# Designing a nanobody against an IS200/IS605 family transposase

The target is a bacterial IS200/IS605 family transposase.

Target sequence: MEYQRDEHRVHLIVYHLVWTPKRRKAVLTGAIGLDCRALIEAKCTEKGWDVIELAVQPDHIHLFVRVWPNVSAADVVKECKGVTSHDLRVKYPSLRRLPSLWTRSYFAATAGNVSSETVKRYIEAQKGI

Starting nanobody, numbered sequentially rather than by an antibody scheme: QVQLVETGGGLVQPGGSLRLSCTASGFTIDDAAMNWVRQAPGKGLEWLSGILVGINFIYYADSVKGRFTISRDNAKNTLYLQMNSLQPDDTAVYFCAKFDGGIVNDLSSVDGVIWGQGTQVTVSS

Every structure and outcome here comes from computation, and none has been measured.

1. Does changing the binder's aspartate 100 to threonine and glycine 102 to tyrosine bring stronger predicted binding than the start? No, it weakens sharply. In the starting CDR3 loop, Asp100 forms a salt bridge with target Arg104, and both Asp100 and Gly102 hydrogen-bond through their backbones to target Tyr106. The variant has no reliable pose, so lost charge and crowding are only possible explanations. The start remains the current lead.

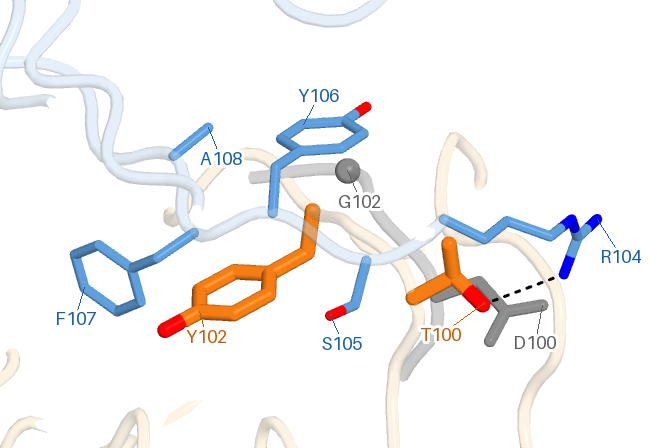
Aspartate 100 to threonine and glycine 102 to tyrosine, with old side chains gray, new ones orange and target residues, including Arg104 and Tyr106, blue. Throughout, dashed lines are the polar contacts of just the one model drawn; the description keeps to bonds found in a majority of the models.

2. Would you expect aspartate 31 to tyrosine and glycine 54 to phenylalanine to loosen the binder's hold? Yes, the modelled hold loosens greatly. Asp31 in CDR1 and Gly54 in CDR2 only graze the target around Arg24. Two aromatic rings may be too much here, but the variant cannot be placed with confidence and the old contacts explain little.

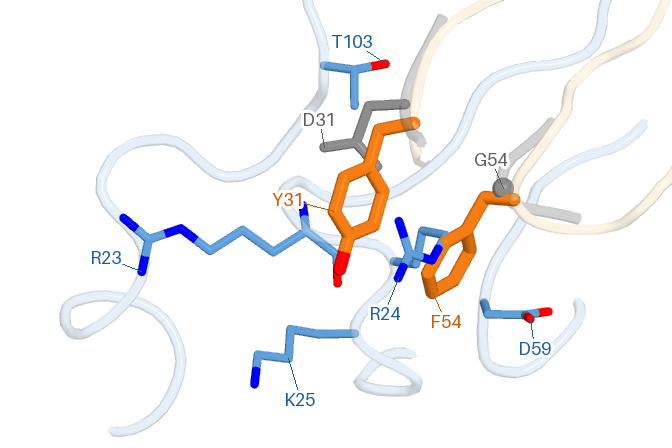
Aspartate 31 to tyrosine and glycine 54 to phenylalanine, overlaid on the earlier pose near target Arg23 and Arg24.

3. Does the design with phenylalanine 57 to tryptophan and phenylalanine 99 to aspartate bind less well than the current lead? Yes, it is predicted to bind far less well. Phe57 in CDR2 nestles against target His16, Val18, His62, Phe107 and Gln126, while Phe99 in CDR3 merely brushes target Ser105. No dependable pose emerges. Phe99 might support its own loop in a way aspartate cannot.

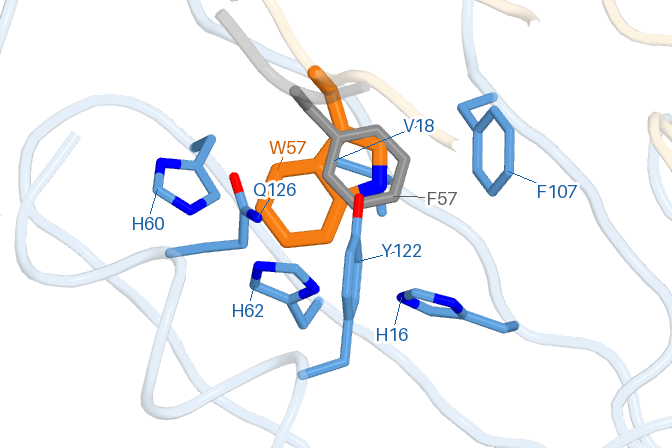
Phenylalanine 57 to tryptophan among target His16, Val18, His62 and Phe107.

4. Does binding rise after changing glycine 54 to leucine and isoleucine 103 to methionine? Yes, predicted binding rises, and this becomes the current lead. Binder Leu54 rests against target Arg24, whose long hydrocarbon stem suits a nonpolar neighbour. In CDR3, Met103 keeps target Tyr15 and Thr110 and trades Ala109 for Ala73 and Ala108. Either replacement could drive the gain, which comes although binder Phe57 loses target Gln126 and binder Asn105 loses its hydrogen bond to the target's Thr110 backbone.

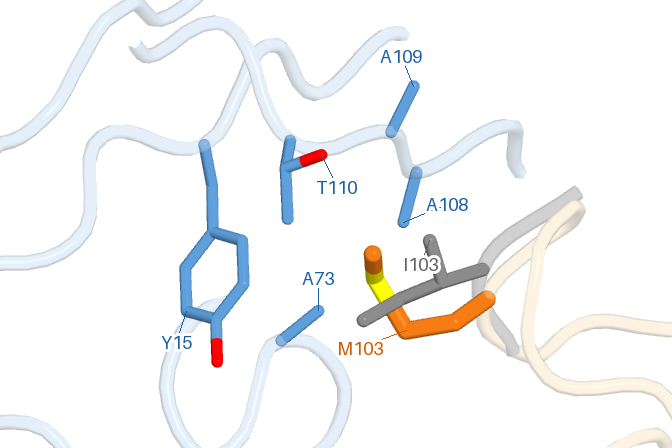
Isoleucine 103 to methionine beside target Tyr15, Ala73 and Thr110.

5. Would glycine 50 to tyrosine and glycine 101 to valine strengthen the binder's grip? No, the computed grip weakens. Tyr50 gives CDR2 new packing and a hydrogen bond with target Phe107, and Val101 in CDR3 leans on target Tyr106. However, binder Leu52 loses Phe107, and binder Asp100 loses its backbone bond to Tyr106. The added contacts seem to displace more useful ones.

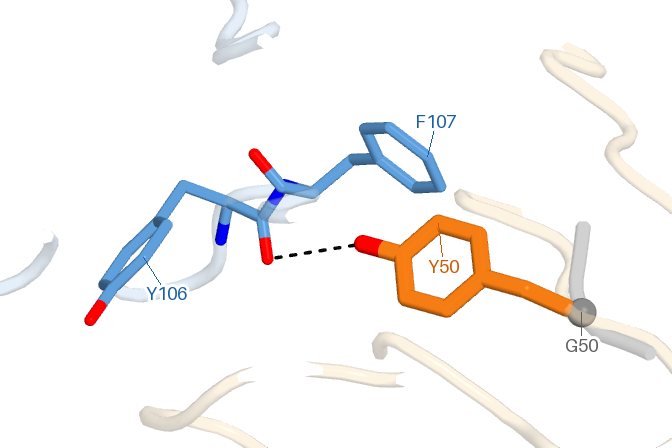
Glycine 50 to tyrosine beside target Tyr106 and Phe107.

6. Does changing phenylalanine 99 to histidine and glycine 102 to leucine cost us anything? Yes, much of the predicted binding is lost. In the current lead, Phe99 hardly meets the target, while Gly102 hydrogen-bonds to target Tyr106. Either replacement could reshape CDR3, but without a trustworthy pose the cause stays open.

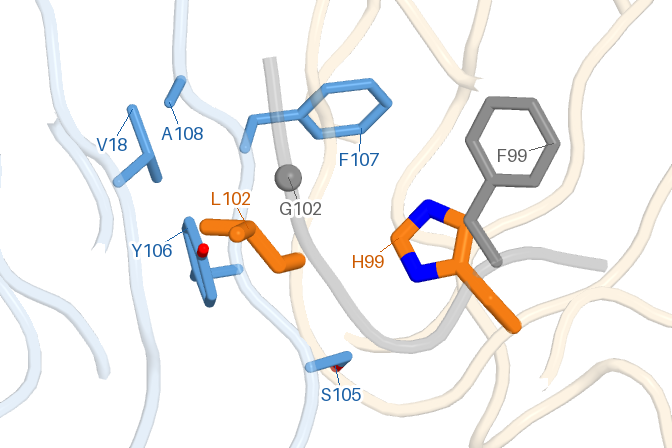
Phenylalanine 99 to histidine and glycine 102 to leucine, overlaid on the earlier pose near target Ser105 and Tyr106.

7. Do phenylalanine 57 to leucine and glycine 101 to arginine bring about stronger binding? No, predicted binding weakens drastically, and no convincing pose is found. Leucine removes the binder ring that lay against target His16, Val18, His62, Phe107 and Tyr122. Arginine adds a long, charged side chain where glycine skimmed target Tyr106. Both are plausible liabilities.

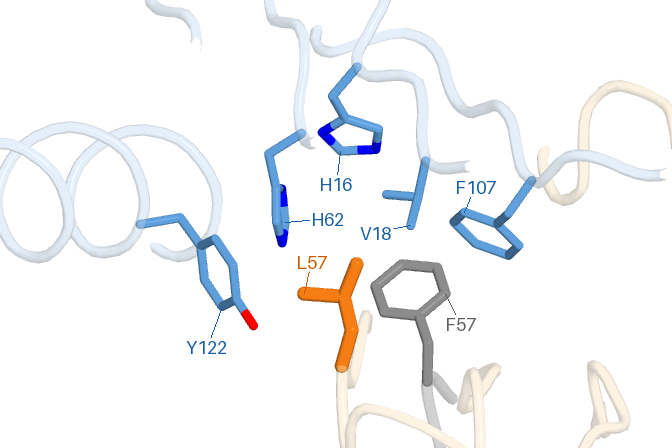
Phenylalanine 57 to leucine among target His16, Val18, His62, Phe107 and Tyr122.

8. Would you expect tyrosine 59 to glycine and aspartate 100 to tyrosine to loosen the hold? Yes, it loosens in the model. Binder position 59, in CDR2, makes only glancing contact before and after. Binder Tyr100 gives up both the salt bridge to target Arg104 and the backbone bond to target Tyr106, making it the likelier cause. A new contact between framework Trp47 and target Phe107 does not compensate.

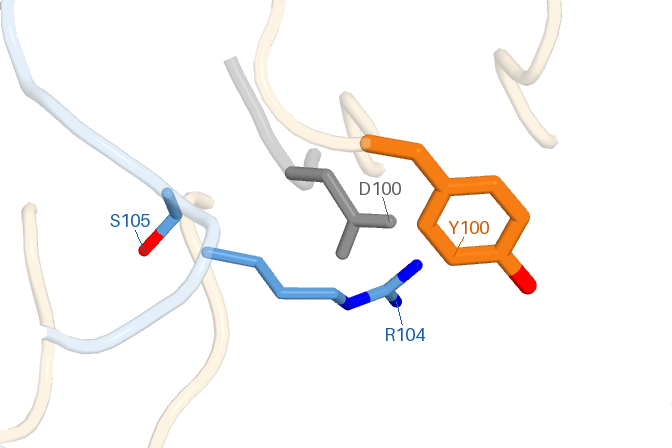
Aspartate 100 to tyrosine beside target Arg104 and Ser105.

9. Does the design with glycine 102 to valine and methionine 103 to valine bind less well? No, it is predicted to bind about as well, and the current lead stays. Binder Val102 loses the hydrogen bond to target Tyr106, and Val103 keeps only target Tyr15. A new salt bridge from binder Asp31 to target Lys22 may offset those losses.

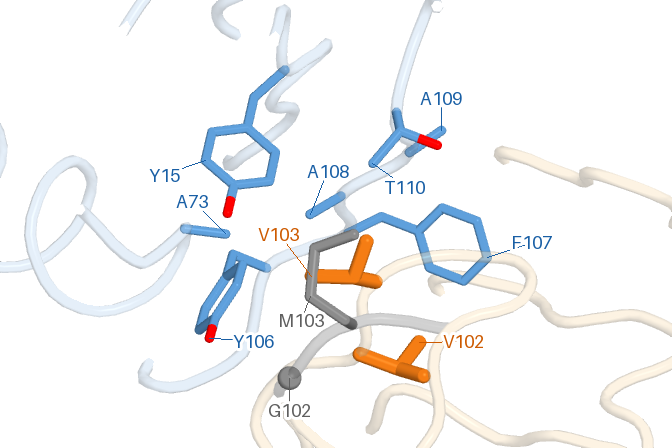
Glycine 102 to valine and methionine 103 to valine near target Tyr15, Tyr106 and Ala108.

10. Does binding rise after changing leucine 52 to methionine and phenylalanine 57 to tryptophan? No, computed binding falls. In CDR2, Met52 keeps target Val18 and Phe107 but loses Tyr106. Binder Trp57 retains all of phenylalanine's partners and adds target Gln126, while binder Trp47 gains Phe107. These contacts do not readily explain the drop: touching more residues need not mean fitting better.

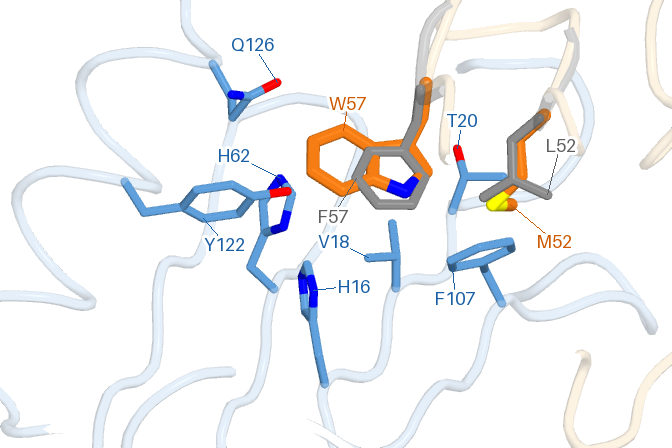
Leucine 52 to methionine and phenylalanine 57 to tryptophan around target Val18, Phe107 and Gln126.

11. Would alanine 33 to leucine and tyrosine 59 to methionine strengthen the grip? Yes, the predicted grip strengthens, and both replacements join the current lead. Neither old side chain made much contact. Now Leu33 in CDR1 and Met59 in CDR2 both press on target Phe107, and Met59 also reaches target Tyr122. Enclosing the Phe107 ring in nonpolar side chains probably helps. Binder Asn105 also gains target Ala109 and recovers its bond to the Thr110 backbone.

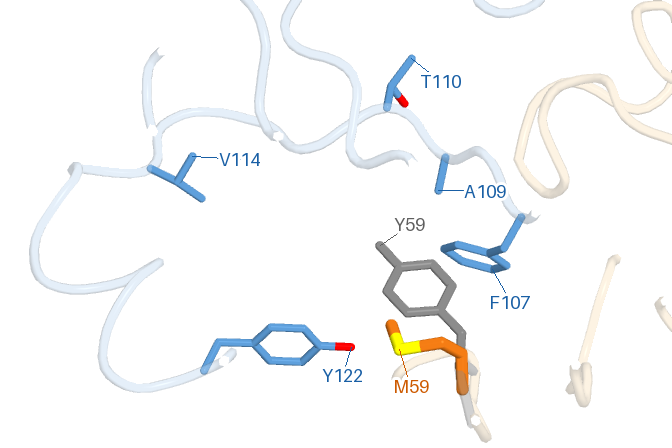
Tyrosine 59 to methionine near target Phe107, Ala109 and Tyr122.

12. Does changing glycine 102 to phenylalanine and asparagine 105 to alanine cost us anything? Yes, the predicted loss is large. Alanine cannot make the hydrogen bonds that Asn105, in CDR3, formed with target Thr110, and it has no stable contact. Binder Phe102 bonds to the backbone of target Ala108 instead of Tyr106, and CDR2 contacts shift around target Thr20, Arg23 and Arg24. The binder appears to sit differently.

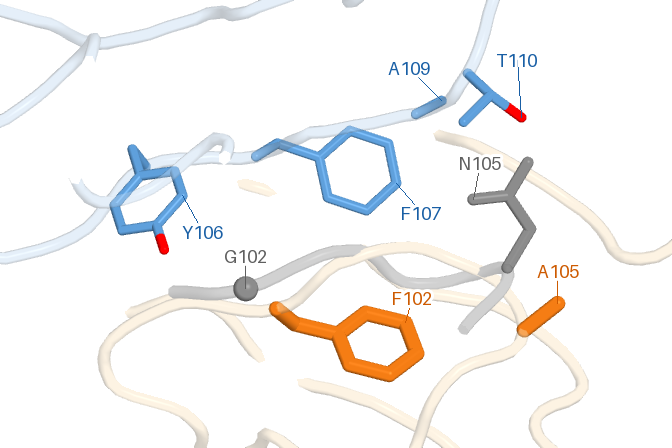
Glycine 102 to phenylalanine and asparagine 105 to alanine near target Tyr106 and Thr110.

13. Do methionine 103 to valine and asparagine 105 to aspartate bring about stronger binding? Yes, stronger binding is predicted, and this design becomes the current lead. Binder Val103 keeps target Tyr15 and Ala109 while releasing Ala108 and Thr110. Binder Asp105, shaped much like asparagine, preserves the hydrogen bonds to Thr110. Neither gains a partner, so the contacts leave the improvement unexplained.

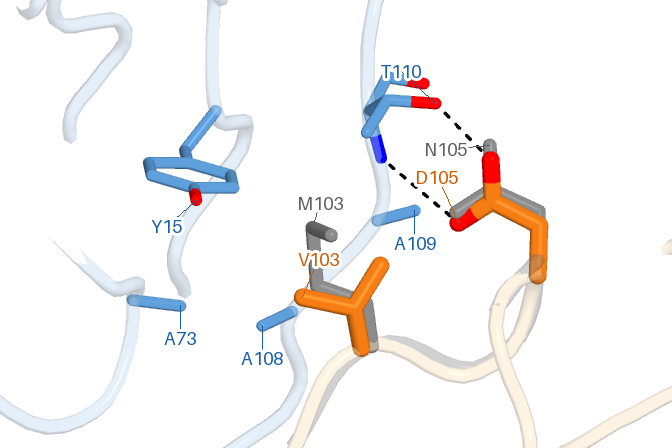
Methionine 103 to valine and asparagine 105 to aspartate near target Tyr15, Ala109 and Thr110.

14. Would you expect methionine 59 to tyrosine and glycine 101 to phenylalanine to loosen the hold? Yes, the computed hold is far looser. The restored binder Tyr59 meets target Phe107, Ala109 and Tyr122, and binder Phe101 lies against target Tyr106. Yet binder Asp100 loses its packing with target Arg104 and its backbone bond to Tyr106. As in design 5, a side chain at 101 seems to disturb its neighbour.

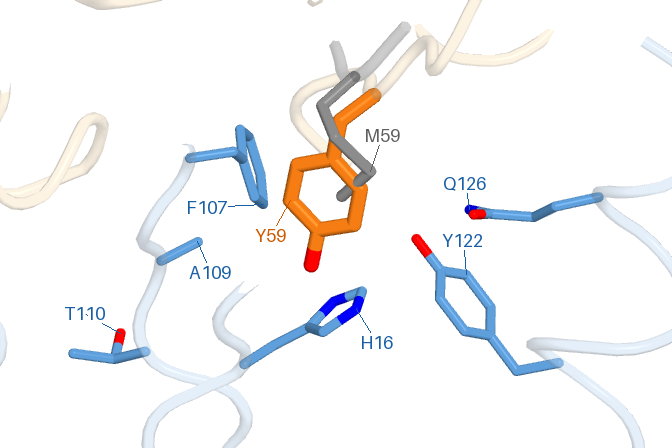
Methionine 59 to tyrosine beside target Phe107, Ala109 and Tyr122.

15. Does the design with leucine 54 to isoleucine and phenylalanine 57 to leucine bind less well? Yes, far less well in the prediction. Binder Ile54 reproduces leucine's contacts with target Arg23 and Arg24. Binder Leu57 picks up target Gln126 but loses His16 and Phe107, and binder Leu52 slips off target Val18. This suggests that leucine at 57 cannot span the patch that a flat ring covers.

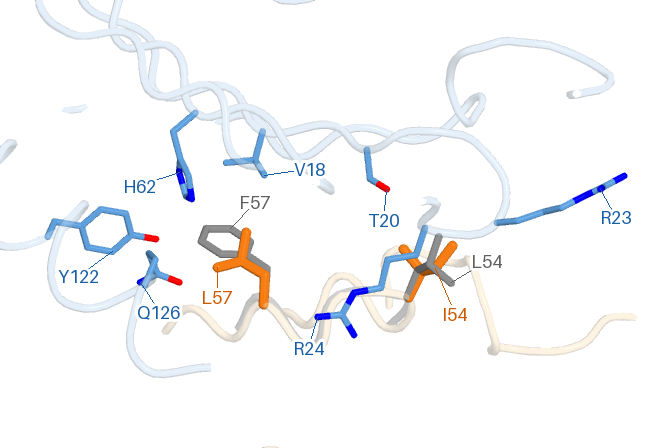
Leucine 54 to isoleucine and phenylalanine 57 to leucine near target Val18, Arg24 and His62.

16. Does changing aspartate 100 to arginine and glycine 102 to isoleucine cost us anything? Yes, a great deal of modelled binding is lost. Binder Arg100 keeps the backbone bond to target Tyr106 but sets a positive charge beside target Arg104, probably turning attraction into repulsion. Binder Ile102 may contribute too: it meets target Phe107 and moves its backbone bond to Ala108, while binder Val103 loses target Ala109.

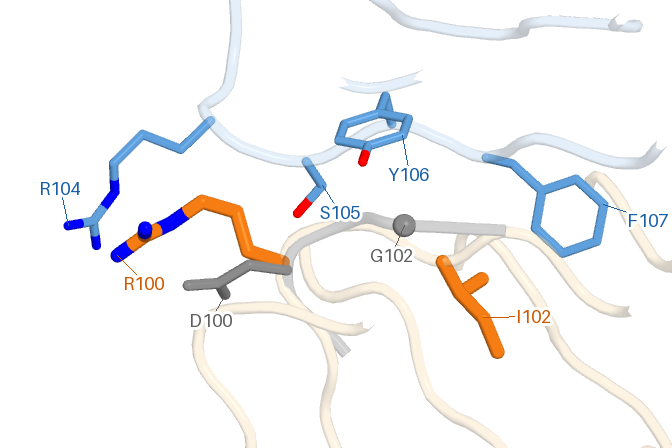
Aspartate 100 to arginine and glycine 102 to isoleucine near target Arg104, Tyr106 and Phe107.

17. Would alanine 32 to aspartate and glycine 101 to phenylalanine strengthen the grip? No, the predicted grip is much weaker. Position 32 in CDR1 only brushes target Ser105 either way. Binder Phe101 settles against target Tyr106, and binder Asp100 again loses its backbone bond to that residue. The repetition points to position 101, although no design changes it alone.

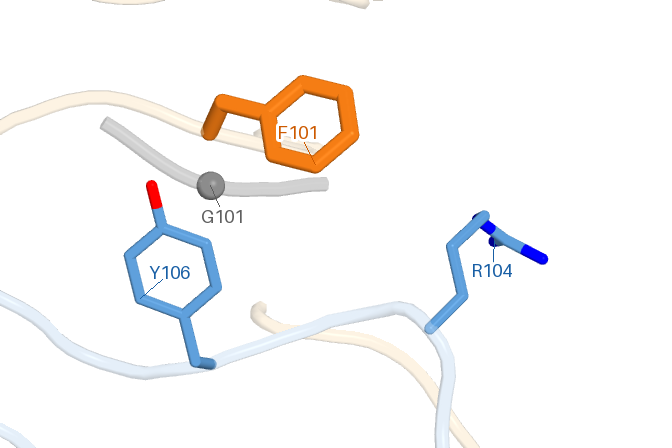
Glycine 101 to phenylalanine beside target Arg104 and Tyr106.

18. Does changing glycine 102 to tyrosine and aspartate 105 to tryptophan cost us anything? Yes, predicted binding drops steeply. Binder Tyr102 contacts target Phe107 but forfeits the bond to Tyr106, and binder Trp105 touches target Thr110 without hydrogen-bonding to it. Binder Leu33 and Val103 also lose target Phe107 and Ala109, respectively. Bulk appears a poor substitute for these polar contacts.

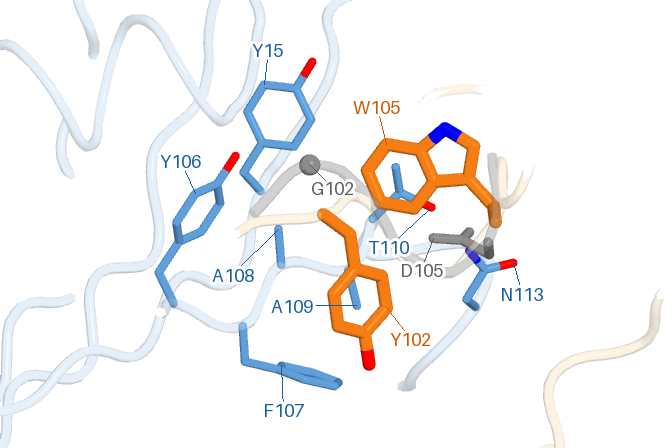
Glycine 102 to tyrosine and aspartate 105 to tryptophan near target Tyr106, Phe107 and Thr110.

Design 13 is the best overall, with a confidently modelled interface and far better predicted binding than the start. It carries alanine 33 to leucine, glycine 54 to leucine, tyrosine 59 to methionine, isoleucine 103 to valine and asparagine 105 to aspartate.

Final sequence: QVQLVETGGGLVQPGGSLRLSCTASGFTIDDALMNWVRQAPGKGLEWLSGILVLINFIMYADSVKGRFTISRDNAKNTLYLQMNSLQPDDTAVYFCAKFDGGVVDDLSSVDGVIWGQGTQVTVSS

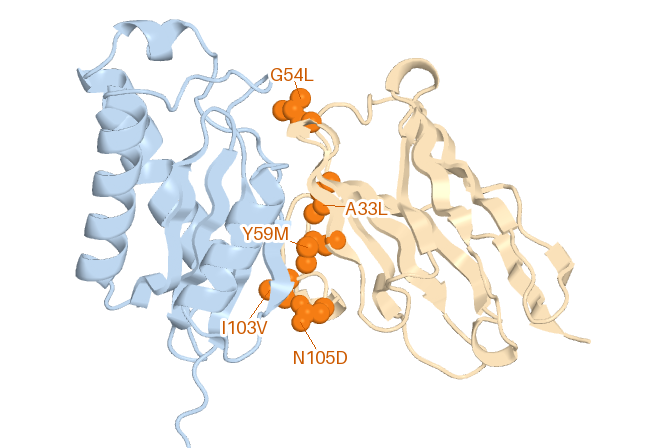
The final complex, with the target pale blue, the binder pale orange and side chains that differ from the start as orange spheres.

The predictions favor a CDR3 that runs closely along the target from Arg104 to Thr110. Binder Asp100 supplies a negative charge for Arg104, and the backbones of binder Asp100, Gly102 and Val104 hydrogen-bond to target Tyr106 and Ala108. Binder position 103 suits a nonpolar side chain against target Tyr15, and position 105 a compact hydrogen-bonding one, such as aspartate, against Thr110.

They also favor nonpolar cover for target Phe107, provided by binder Leu33, Trp47, Leu52, Phe57, Met59 and Val104. Phenylalanine looks the best fit of those tried at 57, where it also reaches target His16, Val18 and His62. Binder Leu54 and Ile55 extend the packing to the target's Arg24 loop.

Because replacements come in pairs, individual preferences remain inferences. Still, the predictions argue against removing or reversing the binder's charge at 100, adding a side chain at 101, or giving up the hydrogen bonds at 105. At 102, valine is tolerated in one pairing, but every design with something larger fares far worse. Extra packing is a poor trade here when it costs the hydrogen bonds along CDR3.